The target is a gene transfer agent family protein from Aurantimonadaceae, and the sequence here may be just one domain of it. The site is a largely helical surface, bordered by loops and a short stretch of strand near the amino terminus.

The target sequence: MNPVRQFFGDAERDFALSETLVVEIERKAGVGIGSFWKRLMSGDYFLADPFEVVRLALVGGGTDPQEAKALVETYARPRPVQETVLLALEILGTFLVGVDSEEAGA

The starting binder, a nanobody: EVQLQASGGGLVQPGGSLRLSCAASGIKGIIIMESWYRQAPGKQREVVATIFPYGSTIYQDSVEGRFTISRDMAKNTVYLQMNSLKPEDTAVYFCNANVFSPGGEEYWGQGTQVTVSS

In silico complex, binder last:
């Protein structure tokens, strides 16, 4: 998947999801990823939802898990949550929308 | 009243170019993403390109490198620049917007016909 590359906090960061990370989102949220994405879009999300997507996507983009947690705590949580929701939606969207060919083996 | 007005379609020769426009009015809320879809006769509607609020774009593999989605925030308008057009690009093109609001809102424009004659 092509990572989302976005300035986050103090630097440009890569945000990427893998199938494994998406399954983890589903397990934590208790719903399938399509429903999860819809609840983010509709405003029905739990507070943790956008922060967990961003944290996991930082990990998927190559950030160490403890650092990813610290980045979210430092740069996302103090901000209006809608900023993080929009980023989470973009990250999820790049995974869910329209990518049908990777050079990766099947 | 929300309206998405798609325009810019037409008849072109293979290798030609068109620019589609989708002007939005009446949207109340933050646009989460905007997309162009297309539907050829006898085929399912398919997403062609999407643009997100932070500027990420996604393209269908068959159009990547030839099509560019862009946005003019001041005019509330999304464009699809279509270059190196092929007969297989012949379809009705639709614009779509997803809006963050209570309950969620999705809006569709009327289609604009693109015909690439060989």
């Amino acid at each position: 998947m092509n990572p989302v590359r976005q300035f986050f906090g103090d630097a440009e960061r890569d945000f990427a999801l893998s199938e494994t990370l998406v399954v983890e989102i589903e397990r934590k949220a208790g719903v399938g990823i399509g429903s999860f994405w819809k609840r983010l879009m509709s405003g029905d999300y739990f507070l943790a939802d956008p922060f967990e997507v961003v944290r996991l996507a930082l990990v998927g983009g190559g950030t160490d898990p403890q650092e990813a947690k610290a980045l979210v705590e430092t740069y996302a949580r103090p901000r209006p949550v809608q900023e993080t929701v929009l980023l989470a939606l973009e990250i999820l969207g790049t995974f869910l929308v329209g990518v049908d060919s990777e050079e990766a083996g099947a | 009243e929300v309206q998405l007005q798609a325009s810019g379609g037409g008849l072109v020769q293979p290798g030609g170019s068109l620019r589609l426009s989708c002007a939005a009015s009446g949207i109340k809320g933050i646009i989460i993403m905007e997309s162009w879809y297309r539907q050829a006769p006898g085929k399912q509607r398919e997403v062609v390109a999407t643009i997100f609020p932070y500027g990420s774009t996604i393209y269908q593999d068959s159009v990547e490198g030839r099509f560019t989605i862009s946005r003019d925030m001041a005019k509330n308008t999304v464009y699809l620049q279509m270059n190196s057009l092929k007969p297989e690009d012949t379809a009705v093109y639709f614009c779509n917007a997803n809006v963050f609001s209570p309950g969620g809102e999705e809006y569709w424009g009327q289609g604009t016909q693109v015909t690439v004659s060989s």

Every structure and binding outcome below was predicted by computer, and none was measured. Numbering runs sequentially along each chain and follows no antibody scheme. Mutations were always in the nanobody, and the residues they touched belong to the target.

At the start, the nanobody's CDR1 loop lay against the target's Trp37, Met41, Gln82, Leu86 and Leu89. CDR2 gathered around target Glu90, while CDR3 reached the region around target Met41.

Trial 1 changed serine 56 to threonine in CDR2 and glycine 104 to asparagine in CDR3. The serine hydrogen-bonded to Glu90 through both backbone and side chain, while the glycine only grazed Met41 and Ser42. The predicted effect was positive, and this design became the current lead. Threonine kept both bonds and reached Val4, plausibly with its extra methyl group, and asparagine settled against Met41. Either mutation could explain the gain.

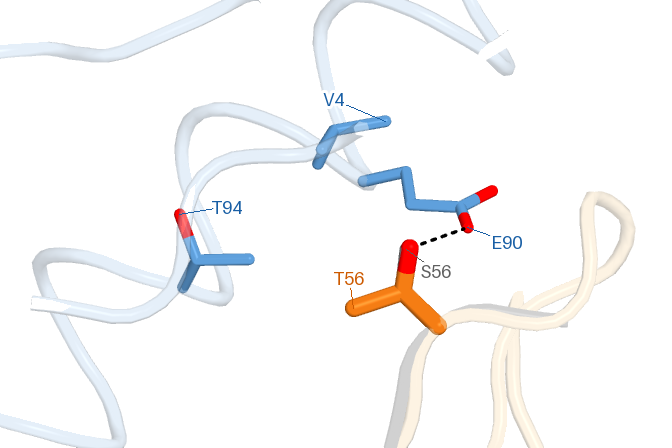
Serine 56 to threonine near target Val4, Glu90 and Thr94, with the old side chain gray, the new one orange and target residues blue. Only one of the repeated predictions is pictured each time, with dashes for its possible hydrogen bonds; only those that persist from model to model count as bonds in the text.

Trial 2 mutated serine 101 to asparagine, at a CDR3 position with no lasting hold on the target. By the model, this design was more likely to bind, and it became the current lead. Asparagine made no consistent contact either, so the contacts do not explain the improvement.

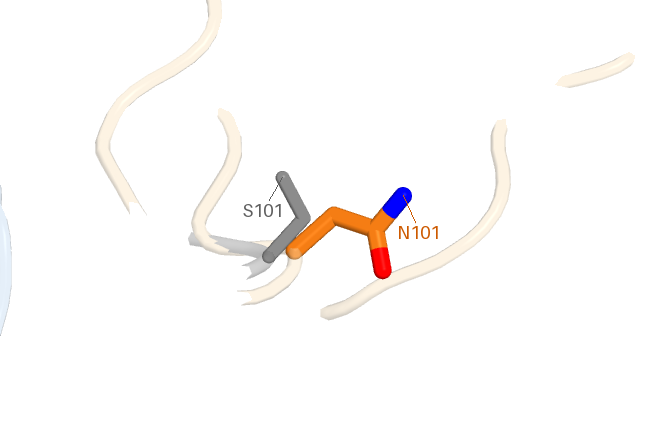
Serine 101 to asparagine, with no target residue near enough to draw.

Trial 3 changed asparagine 98 to glutamine and phenylalanine 100 to tyrosine, both in CDR3. The asparagine brushed Met41, and the phenylalanine rested on Ser42, Gly43 and Gln82. The variant was predicted to bind far more weakly. The nanobody shifted, putting tyrosine against Met41, Gln82 and Val85, while glutamine still only skimmed Met41. Together, the larger side chains may have unsettled the loop.

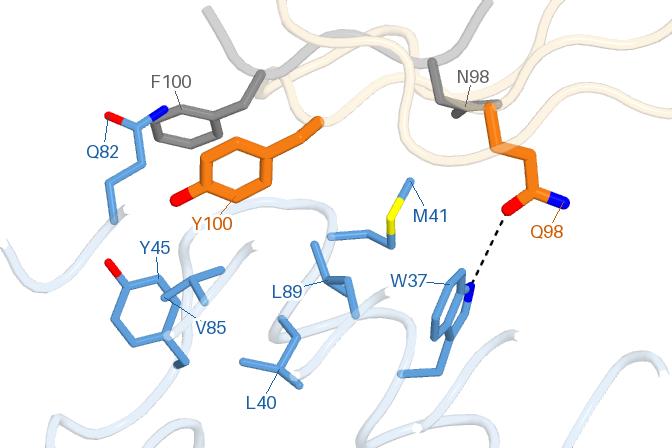
Asparagine 98 to glutamine and phenylalanine 100 to tyrosine, near target Met41, Gln82 and Val85.

Trial 4 turned methionine 33 to phenylalanine, where CDR1 lay against Trp37. The predicted effect was negative. The ring touched both Trp37 and Met41, but perhaps fitted less comfortably than flexible methionine.

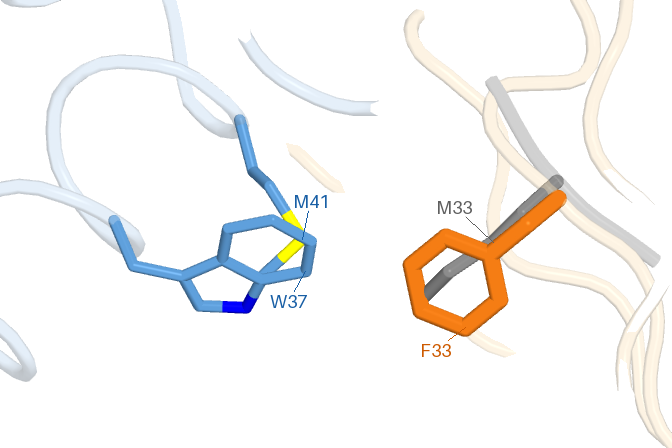
Methionine 33 to phenylalanine, beside target Trp37 and Met41.

Trial 5 changed tyrosine 54 to leucine. This CDR2 tyrosine contacted Gln6, Leu86, Leu87 and Glu90, hydrogen-bonded to the backbone of Glu83, and bonded to Glu90 through its own backbone. Binding became much less likely, by the model. Leucine made backbone bonds to Gln6 and Glu90 but lost Leu86 and the Glu83 bond, suggesting that the ring's reach and its hydroxyl mattered.

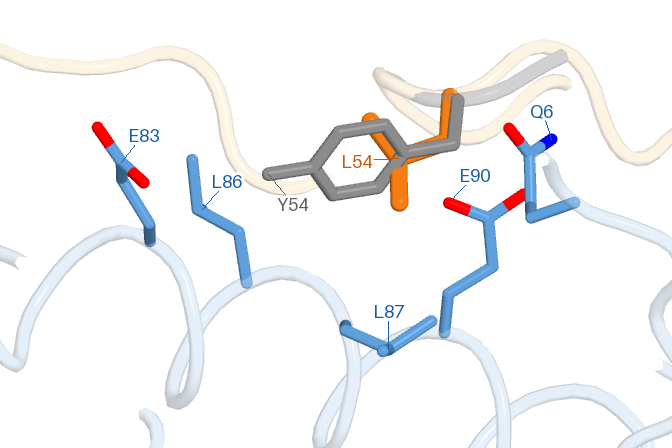
Tyrosine 54 to leucine, among target Gln6, Glu83, Leu86, Leu87 and Glu90.

Trial 6 paired phenylalanine 52 to isoleucine with threonine 56 to glutamate in CDR2. The ring lay over Glu90 and Gly93, while the threonine touched Val4 and bonded to Glu90. The predicted effect was strongly negative. The nanobody could not be placed reliably, leaving no contacts to interpret. Losing the flat ring and putting a negative charge beside target Glu90 are both plausible causes.

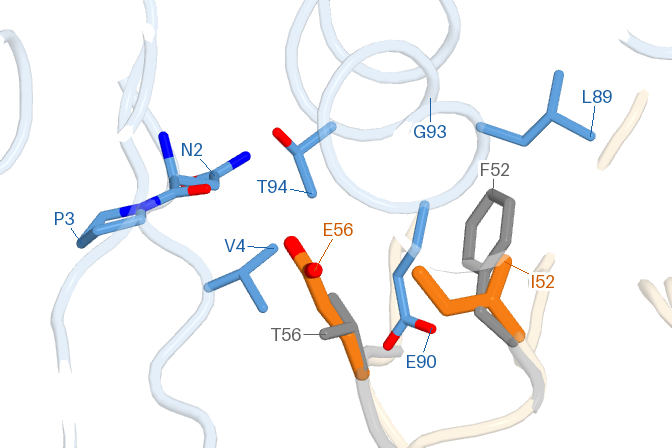
Phenylalanine 52 to isoleucine and threonine 56 to glutamate, overlaid on the earlier pose near target Val4, Glu90 and Gly93.

Trial 7 changed isoleucine 58 to tyrosine in CDR2 and asparagine 104 to aspartate. The isoleucine touched Thr94 and Val97, and the asparagine touched Met41. Predicted binding was far weaker. Tyrosine sat against Val97 and Gly98, aspartate kept no stable contact, and the binder's Gly55 lost its backbone bond to Glu90. The bulky ring may have displaced CDR2, though the new charge could also have hurt.

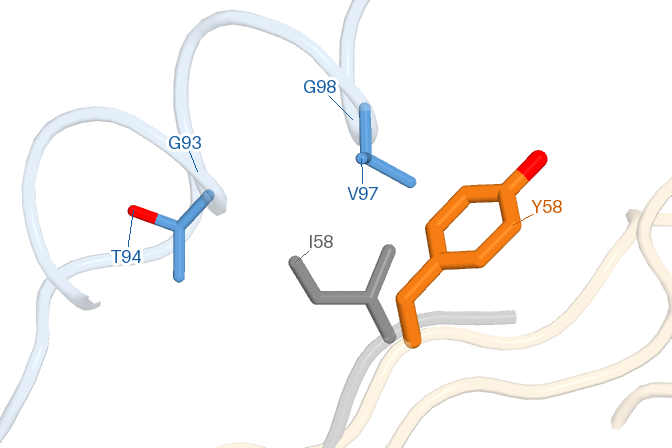
Isoleucine 58 to tyrosine, near target Thr94, Val97 and Gly98.

Trial 8 combined isoleucine 32 to valine, at a CDR1 contact with Met41 and Leu89, and phenylalanine 52 to arginine, over Glu90 and Gly93. The model made this design much less likely to bind, and no trustworthy arrangement emerged. Arginine may be a poor substitute for a ring here even with a glutamate nearby, but valine's share of the loss is unknown.

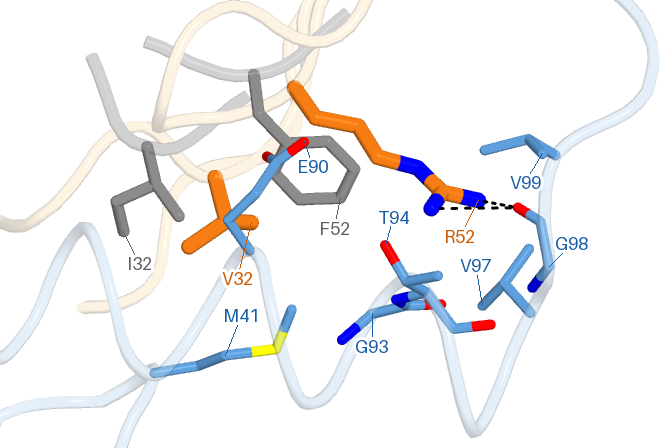
Isoleucine 32 to valine and phenylalanine 52 to arginine, with target Met41, Glu90 and Gly93.

Trial 9 mutated proline 53 to threonine in CDR2 and phenylalanine 100 to leucine. The proline skimmed Leu86 and Glu90, and the phenylalanine met Ser42, Gly43 and Gln82. The predicted effect was about neutral, so the current lead stayed. Threonine remained peripheral and leucine kept only Gln82. New backbone bonds, from binder Tyr54 to Gln6 and binder Asn104 to Met41, may have offset the lost packing.

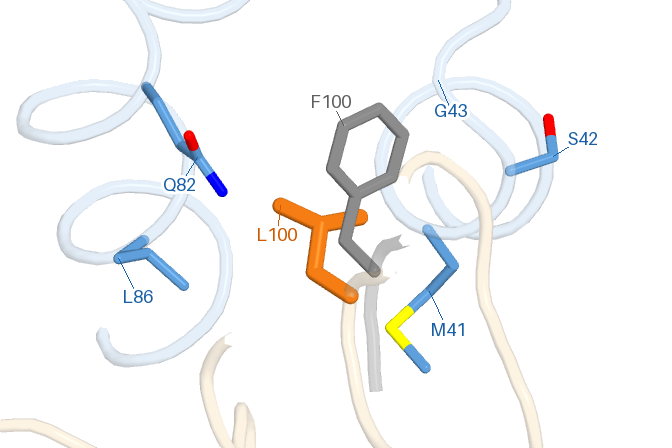
Phenylalanine 100 to leucine, near target Ser42, Gly43 and Gln82.

Trial 10 changed tyrosine 54 to histidine, phenylalanine 100 to tyrosine and glycine 103 to serine. The old tyrosine spanned Gln6, Glu83, Leu86, Leu87 and Glu90, the phenylalanine touched Ser42, Gly43 and Gln82, and the CDR3 glycine grazed Met41 and Ser42. The variant was predicted to bind much more weakly. In a shifted pose, histidine held only Gln6 and Glu90, and serine had no regular partner. The new tyrosine spread across Met41, Gln82, Val85, Leu86 and Leu89, which apparently could not make up for the losses elsewhere.

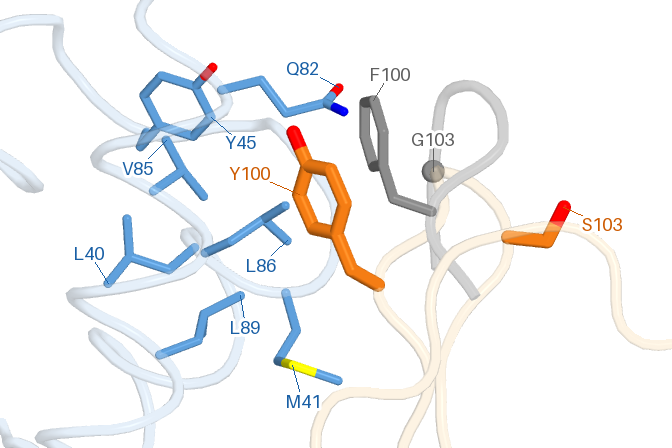
Phenylalanine 100 to tyrosine and glycine 103 to serine, near target Met41, Gln82, Val85 and Leu89.

Trial 11 changed isoleucine 30 to serine in CDR1, phenylalanine 100 to tyrosine and asparagine 104 to glutamine. The isoleucine covered Gln82 and Leu86, while the CDR3 pair met Met41 through Gly43 and Gln82. The predicted effect was negative. Serine kept only Leu86, tyrosine touched Gly43 and Gln82, and glutamine stayed on Met41. Binder Tyr54 also lost its Glu83 bond, so a looser grip on that helix may have contributed.

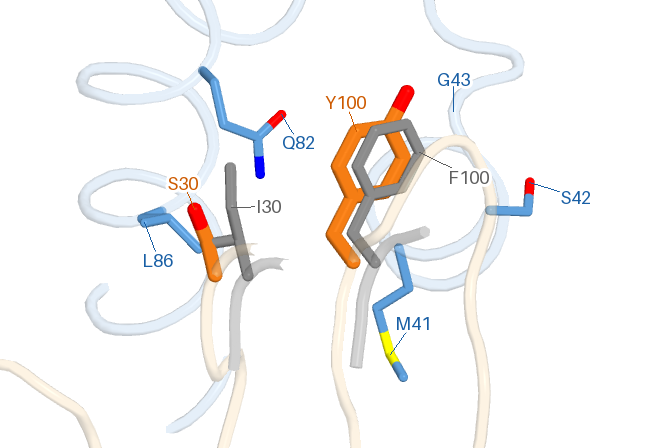
Isoleucine 30 to serine and phenylalanine 100 to tyrosine, near target Gly43, Gln82 and Leu86.

Trial 12 mutated isoleucine 30 to leucine, isoleucine 32 to lysine and phenylalanine 100 to tyrosine. The isoleucines covered Gln82, Leu86, Met41 and Leu89, and the ring lay on Ser42, Gly43 and Gln82. Predicted binding was essentially unchanged, and the mutations were not kept. Both CDR1 replacements preserved their contacts, with lysine probably packing through its hydrocarbon stem while also bonding to the backbone of Met41. Tyrosine moved to Val85 and bonded to the backbone of Leu40.

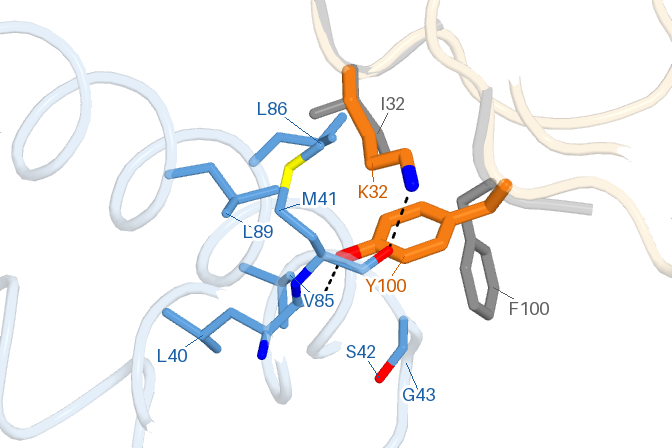
Isoleucine 32 to lysine and phenylalanine 100 to tyrosine, near target Leu40, Met41, Val85 and Leu89.

Trial 13 changed asparagine 98 to methionine, where the old side chain hardly reached Met41. By the model, the design was far less likely to bind. Methionine did pack against Met41, but binder Phe100 left Ser42 and binder Gly55 lost its Glu90 bond. Given trial 3 as well, the short asparagine may help shape CDR3.

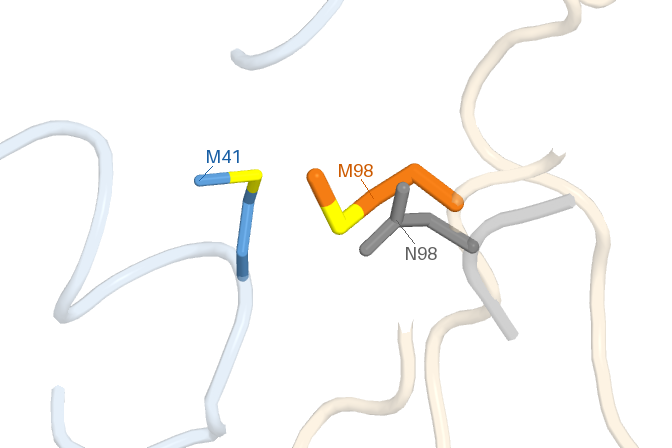
Asparagine 98 to methionine, beside target Met41.

Trial 14 changed isoleucine 32 to leucine, isoleucine 58 to valine and phenylalanine 100 to tyrosine. The first had touched Met41 and Leu89, the second Thr94 and Val97, and the third Ser42, Gly43 and Gln82. This design was predicted to bind more tightly and became the current lead. Leucine and valine kept the same partners, and tyrosine retained Ser42 and Gly43. Elsewhere in the binder, Met33 gained Met41, Phe52 gained Leu89, and Tyr54 added a backbone bond to Gln6. That suggests a snugger overall fit, though no single mutation can take the credit.

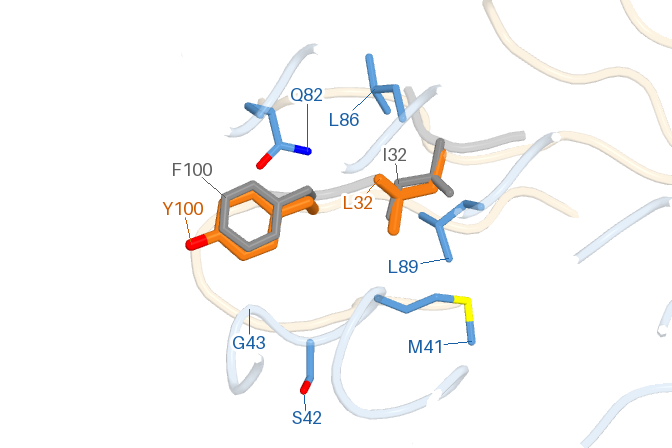
Isoleucine 32 to leucine and phenylalanine 100 to tyrosine, near target Met41, Ser42, Gly43 and Leu89.

Trial 15 paired phenylalanine 52 to histidine with glycine 103 to serine. The phenylalanine now contacted Trp37, Leu89, Glu90 and Gly93, while the glycine brushed Met41 and Ser42. The predicted effect was sharply negative, with no dependable placement. A smaller, more polar ring probably suits this patch poorly, although the serine, also present in trial 10, may share the blame.

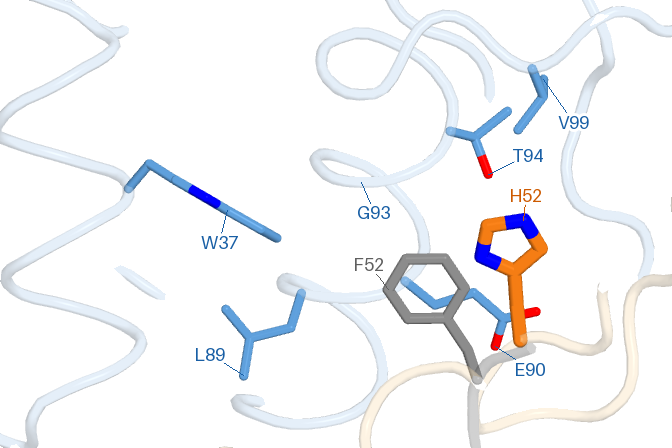
Phenylalanine 52 to histidine, with target Trp37, Leu89, Glu90 and Gly93.

Trial 16 mutated isoleucine 31 to leucine, leucine 32 to proline and glycine 55 to isoleucine. In CDR1, the isoleucine grazed Leu86 and the leucine met Met41 and Leu89, while the CDR2 glycine's backbone bonded to Glu90. Binding was much less likely, by the model, which found no convincing complex. Adding proline and removing glycine both restrict a backbone, so either loop could have been distorted.

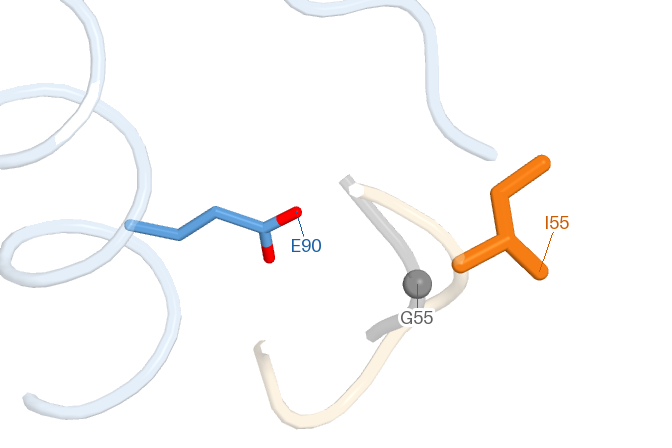
Glycine 55 to isoleucine, with target Glu90.

Trial 17 changed isoleucine 30 to proline, leucine 32 to isoleucine and tyrosine 54 to phenylalanine. The CDR1 pair covered Gln82, Leu86, Met41 and Leu89, while the tyrosine bonded to Gln6, Glu83 and Glu90 and lay on Leu86 and Leu87. Predicted binding was far weaker. The pose moved, proline lost Gln82, and isoleucine kept its predecessor's contacts. Phenylalanine, lacking a hydroxyl, lost the Glu83 bond. That loss or the rigid proline could have unseated the nanobody.

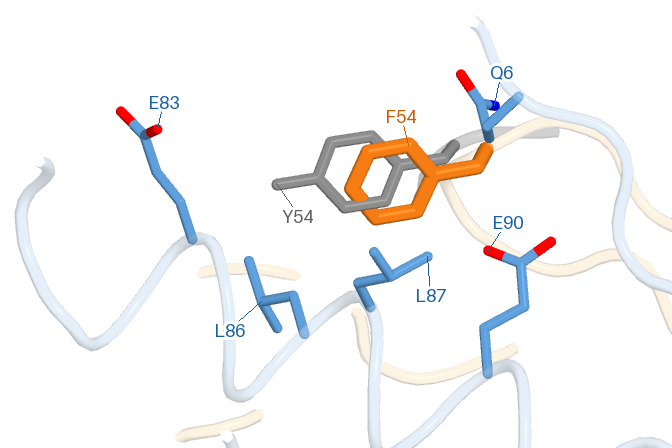
Tyrosine 54 to phenylalanine, among target Gln6, Glu83, Leu86, Leu87 and Glu90.

The best design overall came from trial 14. It carried Leu32, Thr56, Val58, Tyr100, Asn101 and Asn104, had a confidently modelled interface, and was predicted to bind far more tightly than the start.

Its sequence: EVQLQASGGGLVQPGGSLRLSCAASGIKGIILMESWYRQAPGKQREVVATIFPYGTTVYQDSVEGRFTISRDMAKNTVYLQMNSLKPEDTAVYFCNANVYNPGNEEYWGQGTQVTVSS

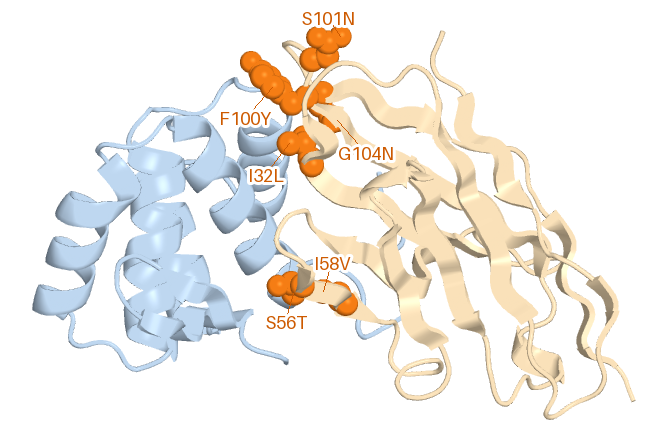
The final complex, with the target pale blue, the binder pale orange and side chains that differ from the start as orange spheres.

For this target, the predictions favor a CDR2 built around target Glu90, with hydrogen bonds from binder Tyr54, Gly55 and Thr56. Tyrosine at 54 offers both a ring for target Leu86 and Leu87 and a hydroxyl for the backbone of target Glu83. Phenylalanine looks important at 52, lying over target Gly93, although it was only ever replaced alongside other mutations.

Around that core, they favor aliphatic side chains at binder positions 30, 32 and 58, flexible methionine at 33 against target Trp37, and asparagine at 98 and 101. Position 100 appears more tolerant, and 32 accepted lysine in one combination. The predictions argue against lengthening residue 98 or putting phenylalanine at 33. With less certainty, because these mutations came in groups, they also discourage an acid at 56, a bulky ring at 58, proline in CDR1 and replacing the glycines at 55 and 103.